The target is a DUF1934 domain-containing protein from Streptococcus sanguinis: MAKIKIISLDDTDNIIIQIGDKKLEAMISVALYNLKEGEEYDAELTFYMFGDFKLQLAANERYDITHIENYSYAITGKMIDSETIDVGFSISSEWLADYSYLVGQYVTCKLDRLEVNFL

The starting design is a 94-residue minibinder: GFIRKLMKVFPGGILYEVDAILHELGENKYAVLIYVYDKGKYVAYIKAIVNGNKALYRVLEAKPDLFNLSTDEVRELVKKVLKEFDIDAEVEKQ

Predicted starting complex, target first:
Amino acid sequence: MAKIKIISLDDTDNIIIQIGDKKLEAMISVALYNLKEGEEYDAELTFYMFGDFKLQLAANERYDITHIENYSYAITGKMIDSETIDVGFSISSEWLADYSYLVGQYVTCKLDRLEVNFL
Amino acid sequence: GFIRKLMKVFPGGILYEVDAILHELGENKYAVLIYVYDKGKYVAYIKAIVNGNKALYRVLEAKPDLFNLSTDEVRELVKKVLKEFDIDAEVEKQ
């Protein structure tokens, strides 16, 4: 869960969110309620992979999220449990399940599509 | 919680692979996220919202050269995906 502000959203489930000083473009997966631009919500950030997923030990112990293109990002952060990477806020996914041996370590990966749930 | 299934579907006689993710939203209410692939290439994304015995879908992304099914064929695709989750619903385009 992360506290986010909706900067813009459209009728194709494209959303731009603000988390702290960062703006991220993502796809809405699930929303249980109506959303309004300019309002703040607790949201779950997750991701989807079109291709193979690989998670690696990070060269540096840092938090980073860098936009690649569209909904794709490169992230670095601490794997805090078998489903969650902390990059200054939590990003959760079942793609992390096979990497539980990396919990407690700093990791890096490429996400194909950043997604947001409003539950 | 969600349930993820990989499946093959043949709407209009064309083979697609589907990665489908079902989220429960409440009693007899689901969101089904449908990622469509043709020969390993991502070609479309469809979201279906199920309420009881009715389902409404939207095609949120489609690569027009690779995914050009008719409305009836997309409805067939969505219905087959829902059946894999044991959901028997009347499917309509939103």

The binder meets the site with side chains from its β-strands. D19, Y35, Y37 and Y42 gather around the target's aromatic Y48 and F50, while H23, L25 and Y45 rest on its nonpolar V30, L32 and M27. K47 and R58 form salt bridges with target D13, and E61 with target R113. All structures and binding effects described here are computed predictions, not measurements. Residues belong to the binder unless attributed to the target.

I21F/L33N, on strands 2 and 3, improves the modelled interface and becomes the incumbent. F21 packs against target Y48, which isoleucine only grazes. N33 turns a marginal contact with target S29 into hydrogen bonds to its side chain and backbone, and K47 also settles against that serine. An amide plausibly suits this polar spot better than leucine, but the design does not separate the two substitutions.

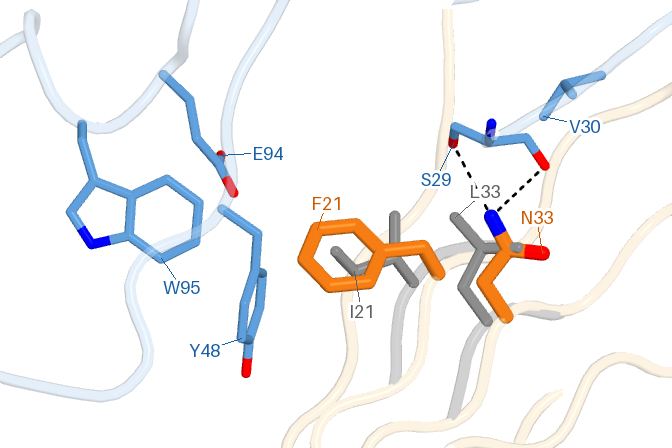
L33N and I21F near target S29 and Y48, with old side chains gray, new ones orange and target residues blue. Only one of the repeated predictions is pictured each time, with dashes for its possible hydrogen bonds; only those that persist from model to model count as bonds in the text.

F2M/Y37N underperforms the incumbent in silico. On strand 1, methionine keeps little of phenylalanine's packing against target E94. On strand 3, N37 loses the hydrogen bond to target Y48, probably because it lacks tyrosine's reach.

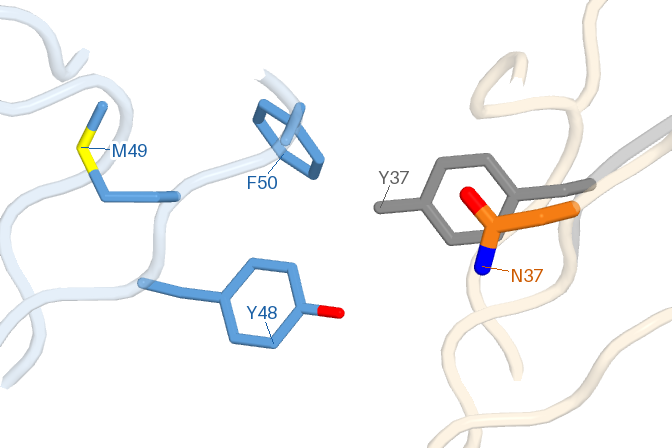
Y37N beside target Y48, M49 and F50.

With H23N/K47N, predicted affinity is lower. N23, on strand 2, leaves target V30 and only brushes target L119. N47, on strand 4, still bonds to the backbone of target S29 but loses the backbone bond to target I28 and the salt bridge to target D13. N33 loses its hydrogen bonds too, and new contacts elsewhere apparently do not compensate.

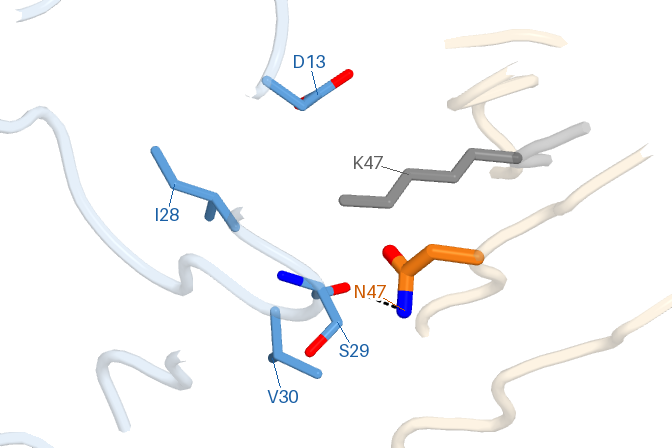
K47N with target D13, I28, S29 and V30.

F2I/Y35I gives a large predicted loss. No reliable pose emerges, so any explanation rests on the incumbent, where F2 lies against target E94 and Y35, on strand 3, packs against target Y48 and F50 and hydrogen-bonds to target E115. Isoleucine offers neither a ring nor a hydroxyl for these roles.

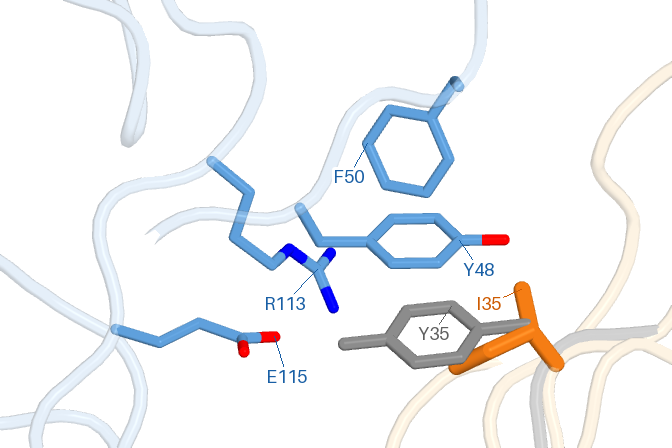
Y35I laid onto the earlier design's pose, near target Y48, F50 and E115.

The modelled interface deteriorates sharply with F21L/K47M. L21 still contacts target Y48, but M47 merely skims target S29 and V30, and R58 and L60 lose contacts with the target's D11–T12 loop. Methionine approaches lysine in length but lacks its ammonium group, suggesting that the lost salt bridge and backbone hydrogen bonds matter.

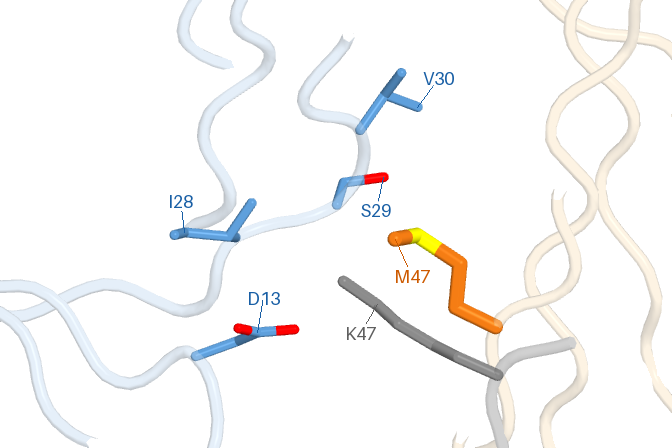
K47M among target D13, I28, S29 and V30.

For R4L/E61A, predicted affinity is much lower. L4, on strand 1, gives up arginine's packing against target W95, while A61, on strand 5, cannot form the salt bridge to target R113. D19 also stops packing against target Y48. Either substitution, or both, could be responsible.

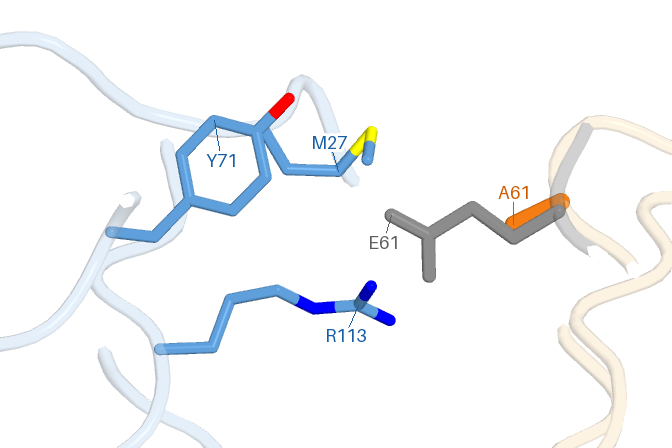
E61A near target M27, Y71 and R113.

F2V/F21I leaves predicted affinity about level, and the incumbent stays. V2 hardly reaches target E94, while the restored I21 now packs against target Y48. A ring therefore appears dispensable at both positions.

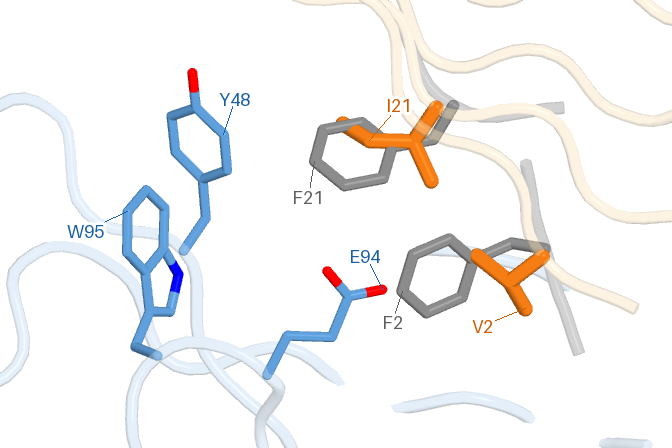
F21I and F2V with target Y48, E94 and W95.

L25M/L60M, on strands 2 and 5, brings a predicted loss. The methionines keep the leucines' partners, target L32 for position 25 and target T12 and D13 for position 60, so the contacts do not explain the result. Ordering two more flexible side chains may carry a cost.

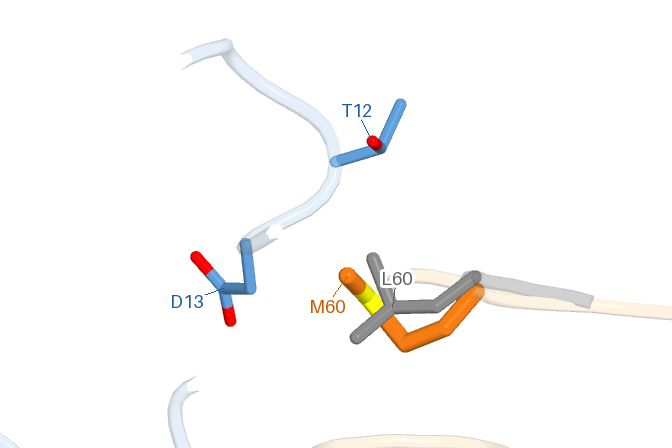
L60M beside target T12 and D13.

K47V/E61K underperforms by a wide margin in silico. The binder cannot be placed with confidence. Judging from the incumbent, valine removes a charged partner of target D13, and lysine sets a positive charge opposite target R113, where repulsion is likely.

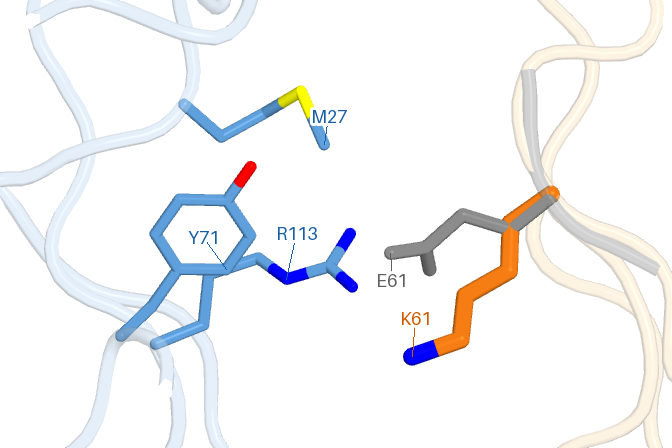
E61K laid onto the earlier design's pose, with target M27, Y71 and R113.

F2V/N68K produces no clear predicted change and is not carried forward. V2 has no lasting contact with target E94, loop position 68 engages the target neither before nor after, and Y35 adds packing against target R113. The contact made by F2 again seems to contribute little.

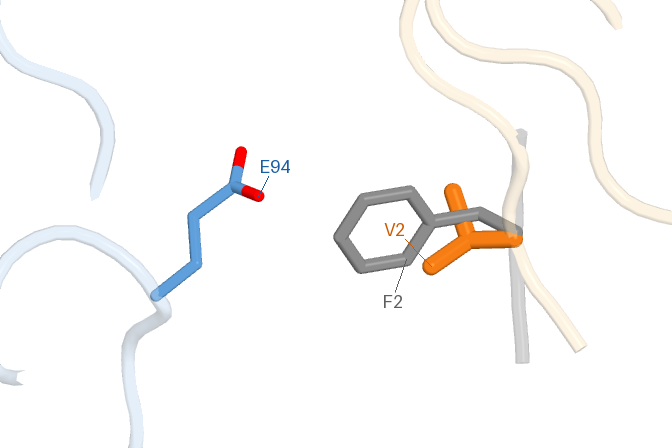
F2V and target E94.

With Y42R/E61D, the modelled interface deteriorates. The binder adopts a different pose, in which R42, on strand 4, trades tyrosine's packing against target F50 for hydrogen bonds to target Y48 and the target's M49–F50 backbone, plus packing against target W95. The shorter D61 bonds to target Y48 instead of pairing with target R113. These new bonds seem not to repay the loss of the original arrangement.

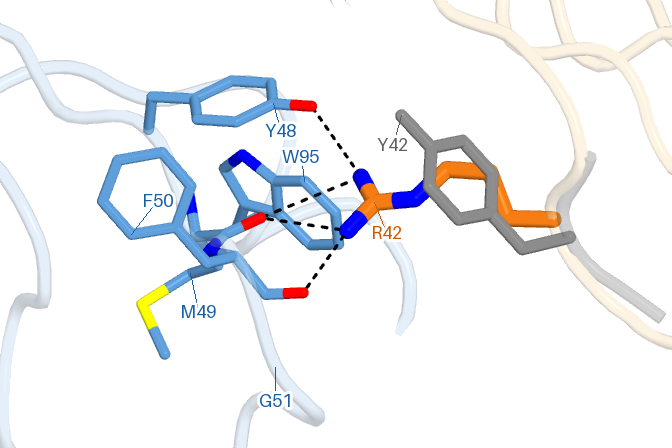
Y42R with the old binder laid onto the new pose, near target Y48, M49, F50 and W95.

F2V/H23F yields a predicted gain and becomes the incumbent. V2 again makes no stable contact, while F23 packs against target V30 as histidine does. Y35 gains packing against target R113, and K47 loses its packing against target S29. A nonpolar ring may suit the target valine better than imidazole does. That reading fits the neutral designs containing F2V, although H23F is not tested alone.

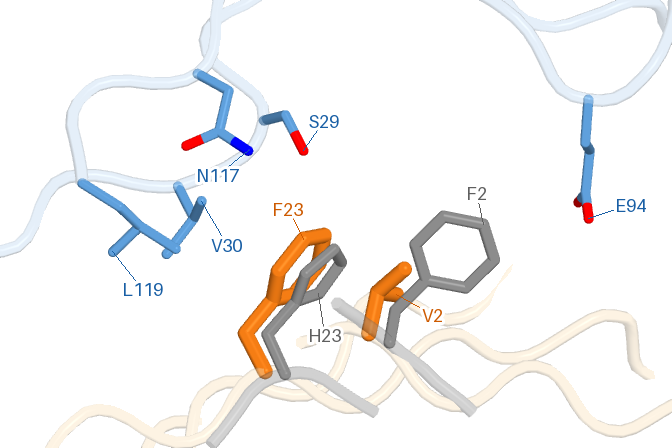
H23F and F2V with target S29, V30 and E94.

Predicted affinity falls with F23N/Y45F. N23 still contacts target V30, and F45, on strand 4, still contacts target M27, so the contacts offer no clear cause. The smaller, polar side chain at 23 or the missing hydroxyl at 45 may contribute.

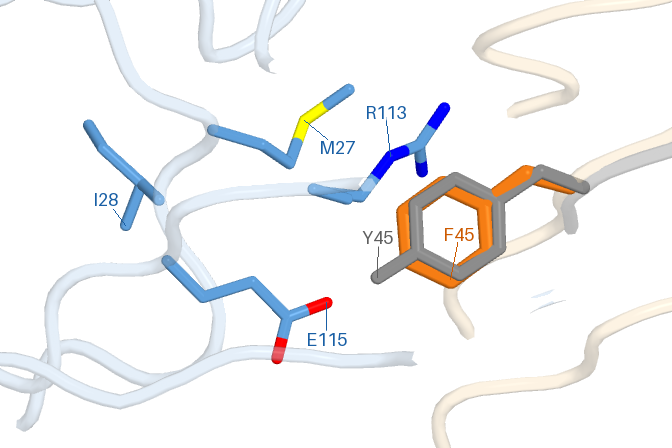
Y45F near target M27, I28, R113 and E115.

F21Y/F23Y underperforms the incumbent in silico. Both strand 2 rings keep their partners, target Y48 and V30, and hydrogen bonds appear from Y23 to target S29 and from Y42 to target R113. However, R4 no longer packs against target W95, nor Y35 against target R113. The added hydroxyls may cost more in desolvation and disturbed packing than they return.

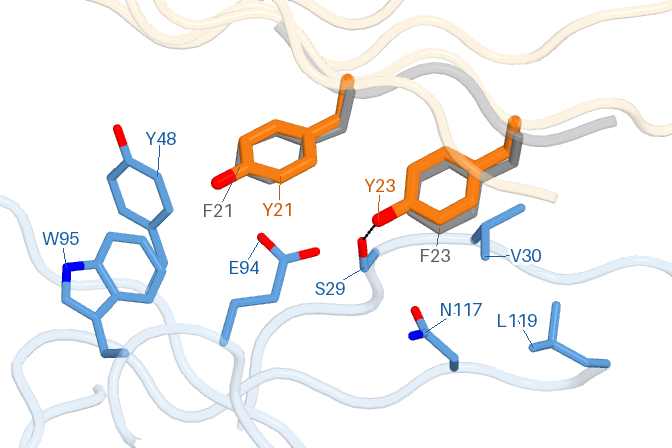
F23Y and F21Y beside target S29, V30 and Y48.

L25F/R58K results in a predicted loss. F25 maintains the packing against target L32. On strand 5, K58 keeps the hydrogen bond to the backbone of target D11 but loses the salt bridge to target D13. Arginine's broad guanidinium group is probably better able to serve both partners at once, though the bulkier F25 may also play a part.

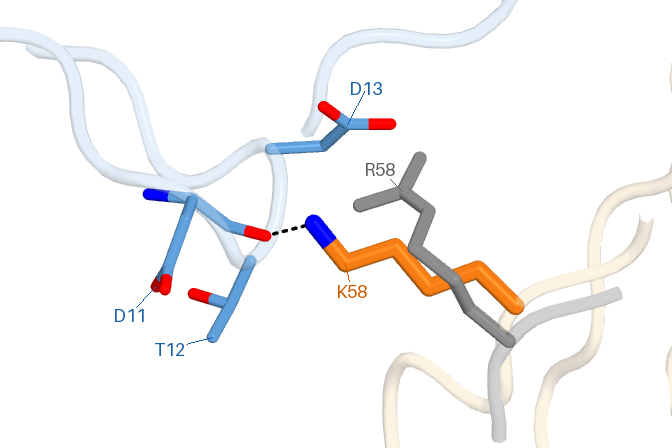
R58K with target D11, T12 and D13.

F23L/L25H lowers predicted affinity greatly. Both strand 2 positions still touch their partners, target V30 and L32, so the contacts alone do not account for the drop. Plausibly, leucine covers the valine less well than a ring does, and polar histidine is a poor match for the target leucine.

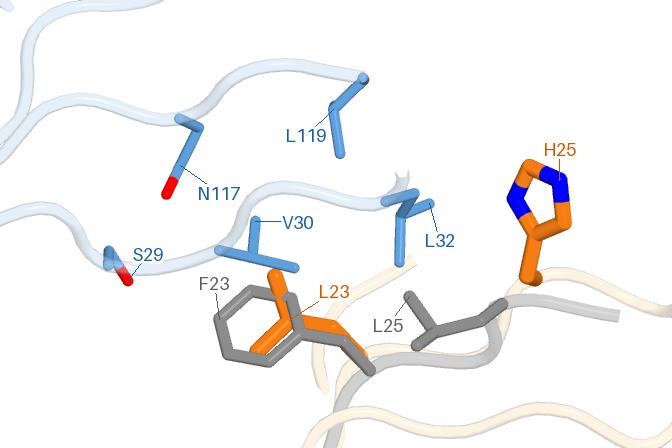
F23L and L25H near target V30 and L32.

The best design overall carries F2V/I21F/H23F/L33N, has a confidently predicted interface and far outperforms the start in silico: GVIRKLMKVFPGGILYEVDAFLFELGENKYAVNIYVYDKGKYVAYIKAIVNGNKALYRVLEAKPDLFNLSTDEVRELVKKVLKEFDIDAEVEKQ

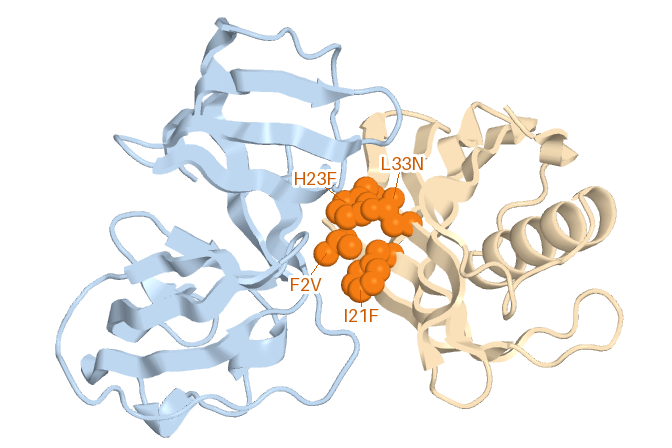
The whole final complex, with the target pale blue, the binder pale orange and side chains that differ from the start as orange spheres.

Against this target, the predictions favor a binder that combines matched charges with aromatic and nonpolar packing, although the paired substitutions leave each position's role an inference. The charged contacts call for long side chains: K47 and R58 to reach target D13 and nearby backbone, and E61 opposite target R113. Tyrosines at 35, 37 and 42 supply rings and hydrogen bonds around target Y48, F50 and E115. Target V30 and L32 are best matched by F23 and L25, while the adjacent target S29 suits a small hydrogen-bonding residue such as N33. R4, Y45 and L60 are worth retaining against target W95, M27 and T12, respectively. Position 21 accepts phenylalanine or isoleucine, and positions 2 and 68 appear to need no target contact.

The predictions disfavor removing, shortening or reversing the charged side chains, replacing the interface tyrosines, and placing polar groups at 23 or 25. They also give little reason to add a hydrogen bond at the expense of existing packing or a salt bridge.